The target is the S-Ena type endospore appendage from Bacillales.

Target sequence: MGCSKGCNNACCPTPEIFQEKICGNFNGGTAGIELMVWQAVPGDYFEGTFEIFNSASSSGSVTGDITAEMGETVVGPVPQGNSVANSVLEPSDFTISAPPNTSGKFCITLYKRVMP

Starting nanobody, numbered sequentially along its chain: DVQLVESGGGLVQPGGSLRLSCAASGRTLSRYSFGWFRQAPGKAREFVVAINHFGRIFDAVSLEGRFTISRDNAKNTVYLQINSLRPEDTAVYYCASVPAPRIIDFGIEEDYDYWGQGTLVTVSS

The predicted pose of the binder on its target:
Amino acid sequence: MGCSKGCNNACCPTPEIFQEKICGNFNGGTAGIELMVWQAVPGDYFEGTFEIFNSASSSGSVTGDITAEMGETVVGPVPQGNSVANSVLEPSDFTISAPPNTSGKFCITLYKRVMP
Amino acid sequence: DVQLVESGGGLVQPGGSLRLSCAASGRTLSRYSFGWFRQAPGKAREFVVAINHFGRIFDAVSLEGRFTISRDNAKNTVYLQINSLRPEDTAVYYCASVPAPRIIDFGIEEDYDYWGQGTLVTVSS
């Protein structure tokens, strides 16, 4: 959103973009786990990329679910030994559904604007 | 509070099939995960199958897929379909639920907030 009418560049500072990266592990154990690995207040972040790396030793596929302004988006199903990533606008949470005998890693890259 | 009531148990013959129901009341359950457990006489309660609010299904590996969970959010009801029934499936079957937040190991009984009273399934000749 721009400045008020009649303002020159000196009164309209541009936003700064901050990147945050969050990585972690998941393990489905013997019965499976639902793991909400990240949550934020809606609107805090304007974009995010959500990656799942499923170990080759896993017994099956792993799926993630992203909640965003436009609705829910799926990462995967990710077959064992593979990686899948999805980018979405205005994400607010990310949940991994790891079936039994699956394991792996996730990474989240997030962007927000801060006005100076 | 959520209340869970199981139904559909009874006496069945080996090789048959049975569908158990878990009716939920009190609150809209579209934001809940559900699990089925069973307890055979003289045994510890064991995990059977679960479904989270995204519809992802989590099966106990030892039961090799004979147990199928489904949910009908319009009826606030969760179902357990048991196929190819065997005498060792004789147990009291329990429905359990937990709201999202979504840090849940589905095999851990303490992770579930609400439990039904159970329905008895007997498999005999």

Every structure and outcome here is computed, and no affinity has been measured.

Q: The starting nanobody is the first template. Its Ser33 (CDR1) grazes the target's Glu34, and its Asn52 (CDR2) hydrogen-bonds to the target's Glu34 and Ser97. What does S33Y + N52R do?

A: The calculation strongly disfavors it and finds no reliable pose. Both replacements are much larger and may crowd the area around target Glu34.

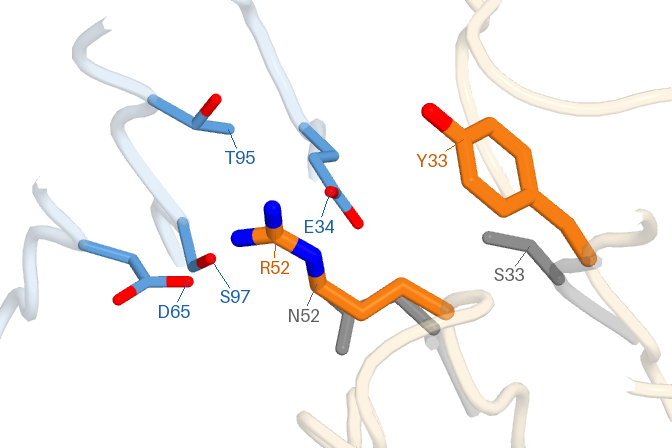
S33Y + N52R near target Glu34 and Ser97, with old side chains gray, new ones orange and target residues blue. Only one of the repeated predictions is pictured each time, with dashes for its possible hydrogen bonds; the discussion ignores those that don't recur across predictions.

Q: His53 (CDR2) brushes target Glu34, while Arg102 (CDR3) lightly touches target Glu34, Leu35 and Met36. How does H53N + R102Y fare?

A: Predicted binding is much weaker, and the placement becomes uncertain. Such faint contacts do not explain the loss.

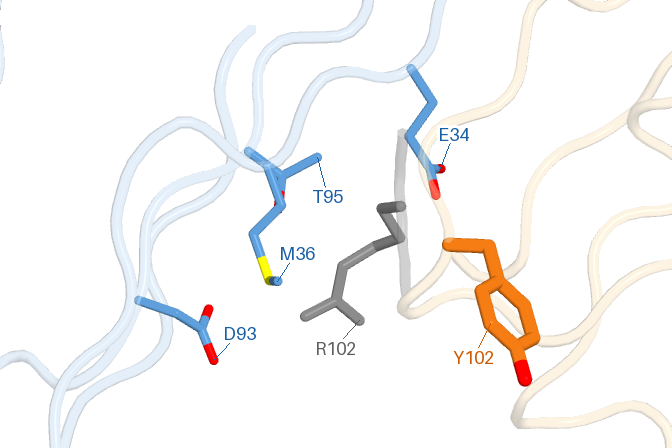
R102Y laid onto the template's pose, near target Glu34 and Met36.

Q: Phe54 (CDR2) rests against target Asp65, Glu72 and Thr95. Phe106 (CDR3) contacts target Ile33 and Glu34 and shares a backbone hydrogen bond with Gly32. What about F54I + F106L?

A: This candidate is predicted to destabilize the complex greatly, leaving no dependable model. Branched side chains may fit poorly where flat rings lay.

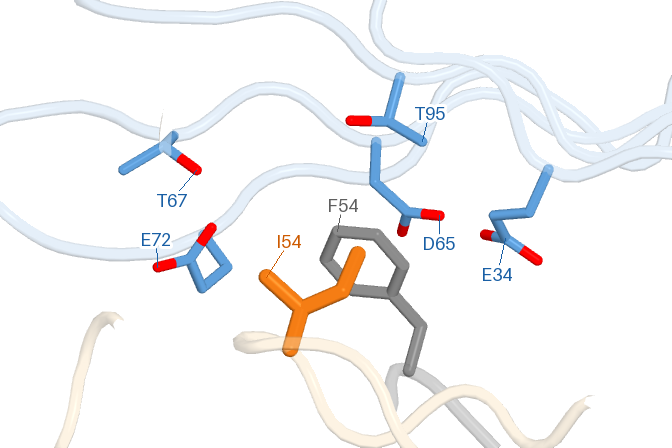
F54I near target Asp65, Glu72 and Thr95.

Q: In CDR3, Pro101 skims target Glu34, and Asp105 skims target Ala31, Gly32 and Ile33. What follows from P101A + D105Q?

A: It is predicted to impair binding severely, and no clear pose emerges. The light original contacts offer no explanation.

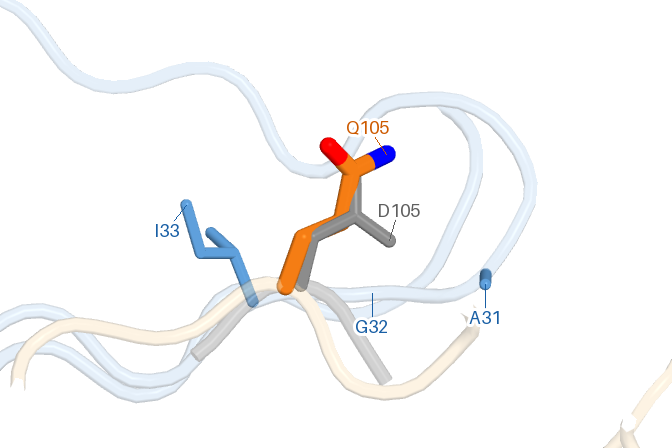
D105Q near target Ala31, Gly32 and Ile33.

Q: Neither Ile57 (CDR2) nor Asp113 (CDR3) consistently touches the target. What is the effect of I57T + D113S?

A: Predicted binding is essentially unchanged, and the template stays. The new residues also make no lasting contact, which probably explains the indifference.

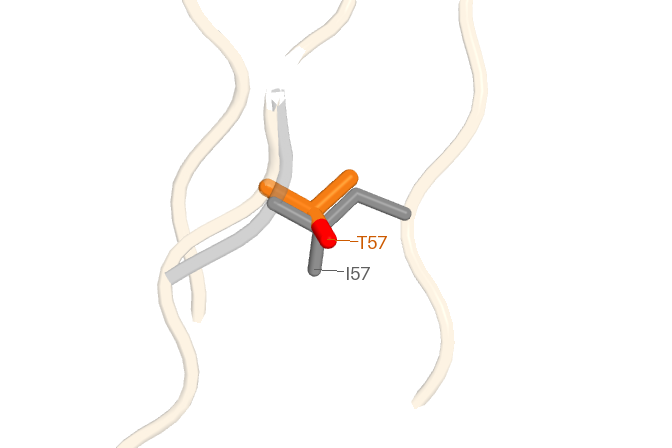
I57T, with no target residue close enough to draw.

Q: Phe54 lies against target Asp65, Glu72 and Thr95, and Phe106 against target Gly32, Ile33 and Glu34. How does F54Y + F106M compare?

A: The calculation favors it, and it becomes the template. Tyr54 keeps the ring's contacts and adds a hydrogen bond to target Thr95. Met106 retains the backbone bond to target Gly32 and settles against Ala31 and Gly32. A hydroxyl plausibly suits the polar patch around Thr95, though either change could carry the gain.

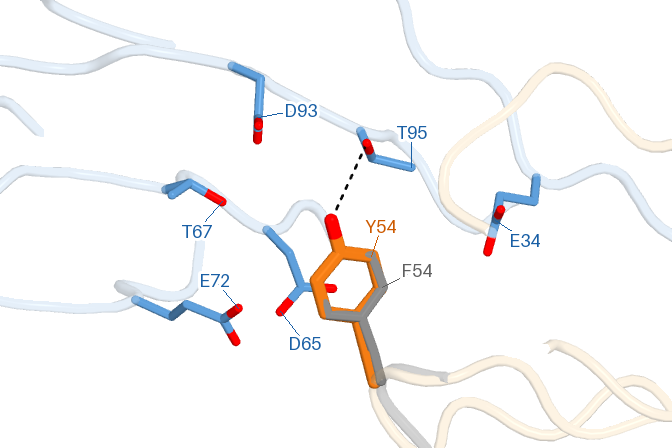
F54Y near target Asp65, Glu72 and Thr95.

Q: In this template, Asp59 (CDR2) grazes target Pro100, Pro101 contacts target Met36, and Asp105 brushes target Ala31, Gly32 and Ile33. What does D59V + P101K + D105L do?

A: Predicted binding is stronger, so all three changes enter the template. Leu105 nestles against target Ile33, while Val59 only grazes Pro100 and Lys101 only grazes Glu34. The binder's Arg102 trades a backbone bond to target Glu34 for hydrogen bonding and packing with Met36. Its Phe58 reaches target Pro99, while its Phe47 and Met106 lose contact with Ala31.

Leucine probably suits the nonpolar Ile33 better than aspartate or glutamine, and shedding negative charge may help against an acidic target. No change is tested alone, however.

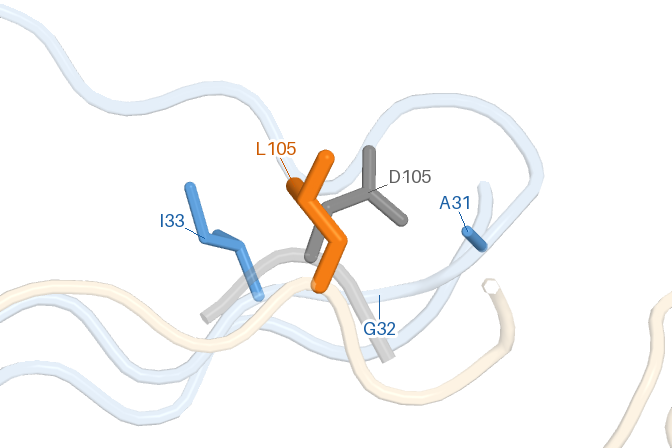
D105L near target Ala31, Gly32 and Ile33.

Q: Tyr54 hydrogen-bonds to target Thr95 beside Asp65 and Glu72. Arg102 now holds target Met36 through packing and hydrogen bonds to its backbone. What about Y54D + R102N?

A: The calculation heavily disfavors this pair and cannot place it reliably. Asp54 would bring negative charge to an acidic patch, and Asn102 may lack arginine's reach.

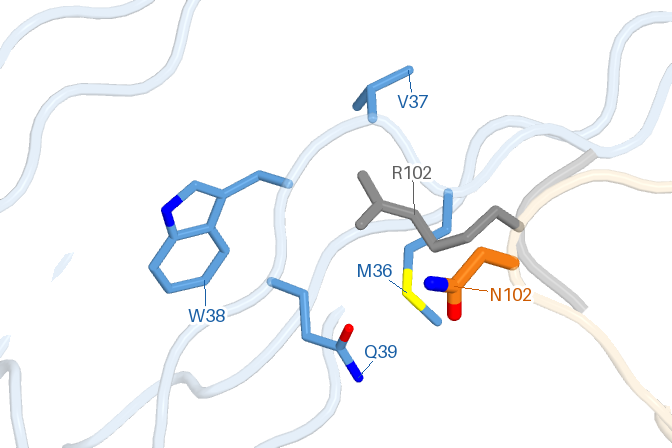
R102N near target Met36, Val37, Trp38 and Gln39.

Q: Asn52 bonds to target Glu34 and Ser97. Arg56 (CDR2) lies against target Thr63 and Ser97 and forms a salt bridge with Asp65. How does N52S + R56P fare?

A: It is predicted to destabilize the complex substantially. Ser52 keeps the bond to target Glu34 but misses Ser97. Pro56 still touches target Thr63 and Ser97 but cannot form the salt bridge. The binder's Tyr54 also loses its bond to Thr95, and its Arg102 and Ile104 lose packing, suggesting that the interface loosens more widely.

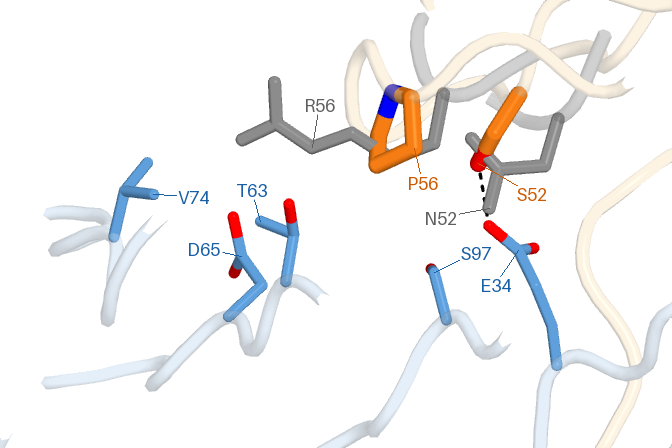
N52S + R56P near target Glu34, Thr63, Asp65 and Ser97.

Q: With Asn52 linking target Glu34 and Ser97, and Arg102 holding target Met36, what does N52Y + R102N do?

A: Predicted binding is far weaker, with no trustworthy pose. A ring may not fit asparagine's space, and the shorter residue at 102 may add to the loss.

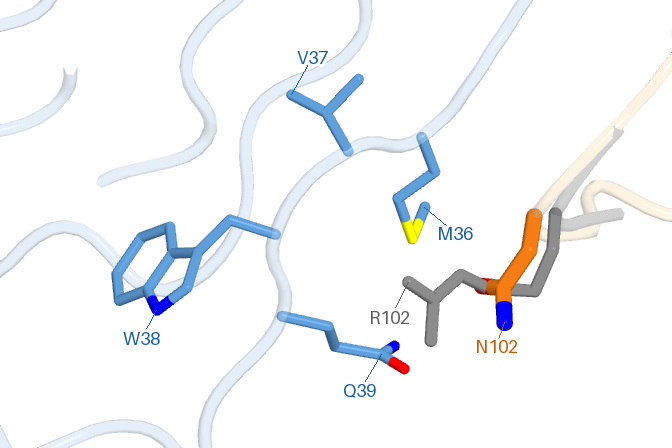
R102N near target Met36, Val37, Trp38 and Gln39.

Q: Tyr54 bonds to target Thr95 and Arg102 to target Met36. Ile104 (CDR3) leans on target Glu34 and pairs with its backbone. What follows from Y54F + R102S + I104Y?

A: The candidate is predicted to impair binding greatly. Phe54 keeps its packing but loses the hydrogen bond, Ser102 keeps only the backbone-to-backbone bond, and Tyr104 preserves isoleucine's contacts. The binder's Met106 gains contact with target Glu34 but loses its bond to Gly32, and its Phe58 leaves target Ala98. The missing hydrogen bonds are a likely cause.

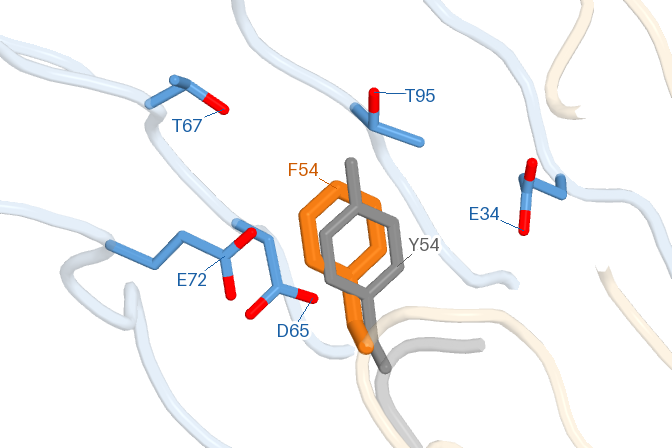
Y54F near target Asp65, Glu72 and Thr95.

Q: Phe58 (CDR2) covers target Gly32, Ser97, Ala98 and Pro99, while Arg102 and Ile104 engage target Met36 and Glu34. How does F58E + R102Q + I104V compare?

A: It is strongly disfavored by the calculation, and its position is unresolved. Glutamate seems ill suited to the largely nonpolar patch under Phe58, though the shorter CDR3 side chains could also matter.

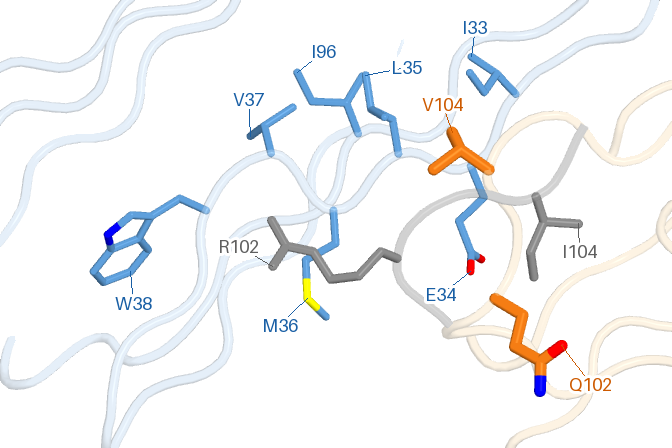
R102Q + I104V laid onto the template's pose, near target Glu34, Leu35 and Met36.

Q: Asn52 bonds to target Glu34 and Ser97, Tyr54 bonds to target Thr95, and Ile108 (CDR3) contacts target Ala31. What about N52L + Y54R + I108L?

A: Predicted binding is much weaker, without a credible pose. Leucine cannot supply asparagine's side-chain hydrogen bonds, which may outweigh any attraction between Arg54 and the target's acids.

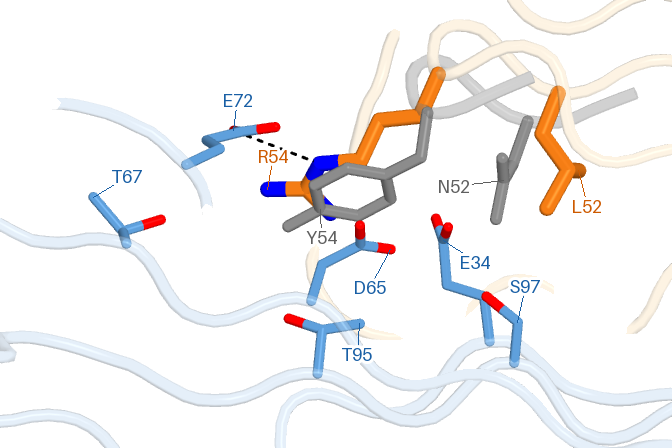
N52L + Y54R near target Glu34, Asp65, Glu72 and Ser97.

Q: Asn52 still bridges target Glu34 and Ser97, and Arg102 still sits against target Met36. What does N52I + R102Y do?

A: It is predicted to destabilize the complex sharply, and no reliable arrangement appears. Isoleucine lacks the polar amide, and tyrosine probably cannot reproduce arginine's hold.

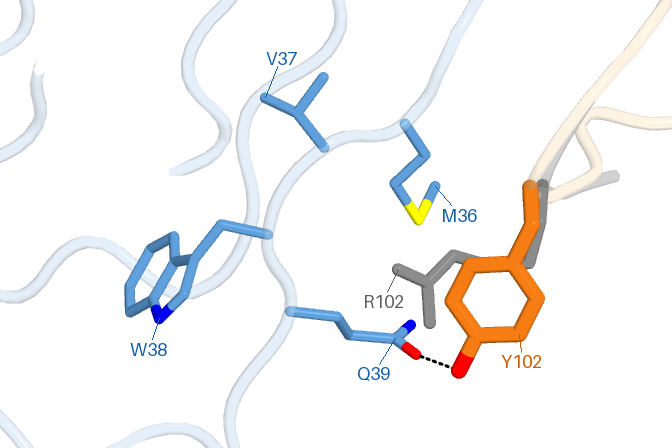
R102Y near target Met36, Val37, Trp38 and Gln39.

Q: Arg56 forms a salt bridge with target Asp65, Arg102 bonds to target Met36, and Ile104 lies against target Glu34. How does R56I + R102W + I104D fare?

A: The calculation disfavors it by a wide margin and yields no convincing pose. Removing both arginines and placing an acid beside target Glu34 probably worsens the charge match.

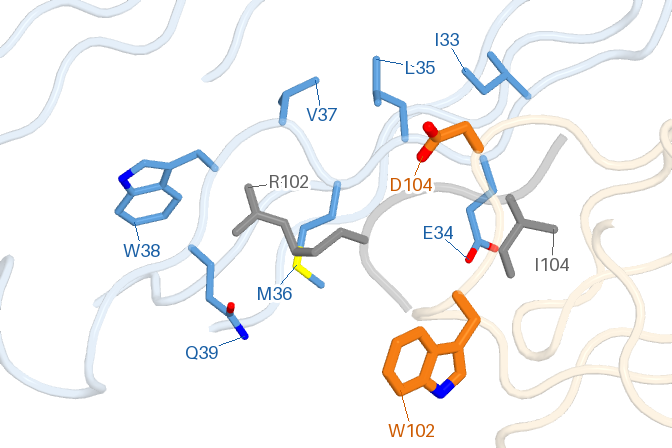
R102W + I104D laid onto the template's pose, near target Glu34, Met36 and Trp38.

The best design carries F54Y + D59V + P101K + D105L + F106M. Its modelled interface is confident, and its predicted binding is far stronger than the starting nanobody's.

Final sequence: DVQLVESGGGLVQPGGSLRLSCAASGRTLSRYSFGWFRQAPGKAREFVVAINHYGRIFVAVSLEGRFTISRDNAKNTVYLQINSLRPEDTAVYYCASVPAKRIILMGIEEDYDYWGQGTLVTVSS

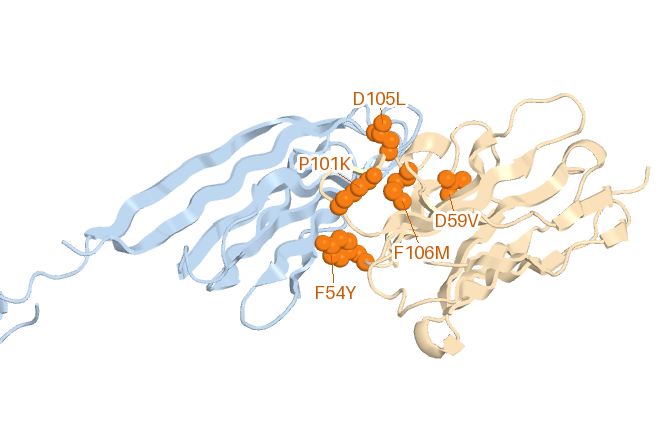
The final complex, with the target pale blue, the binder pale orange and the side chains that differ from the start as orange spheres.

The predictions favor a CDR3 that runs along the target from Ala31 to Met36, making backbone hydrogen bonds through binder positions 102, 104, 106 and 107. They favor arginine at 102 against target Met36, with nonpolar side chains from 103 to 106 and at 108 covering the stretch from target Ala31 to Leu35.

In CDR2, they favor a compact amide at 52 between target Glu34 and Ser97, tyrosine at 54 for Thr95, arginine at 56 for Asp65, and an aromatic ring at 58 over Ala98 and Pro99. Because changes always come in groups, these individual preferences are inferences. The predictions argue against replacing Asn52, giving up Arg56 or Arg102, or adding acids at binder positions 54, 58 or 104.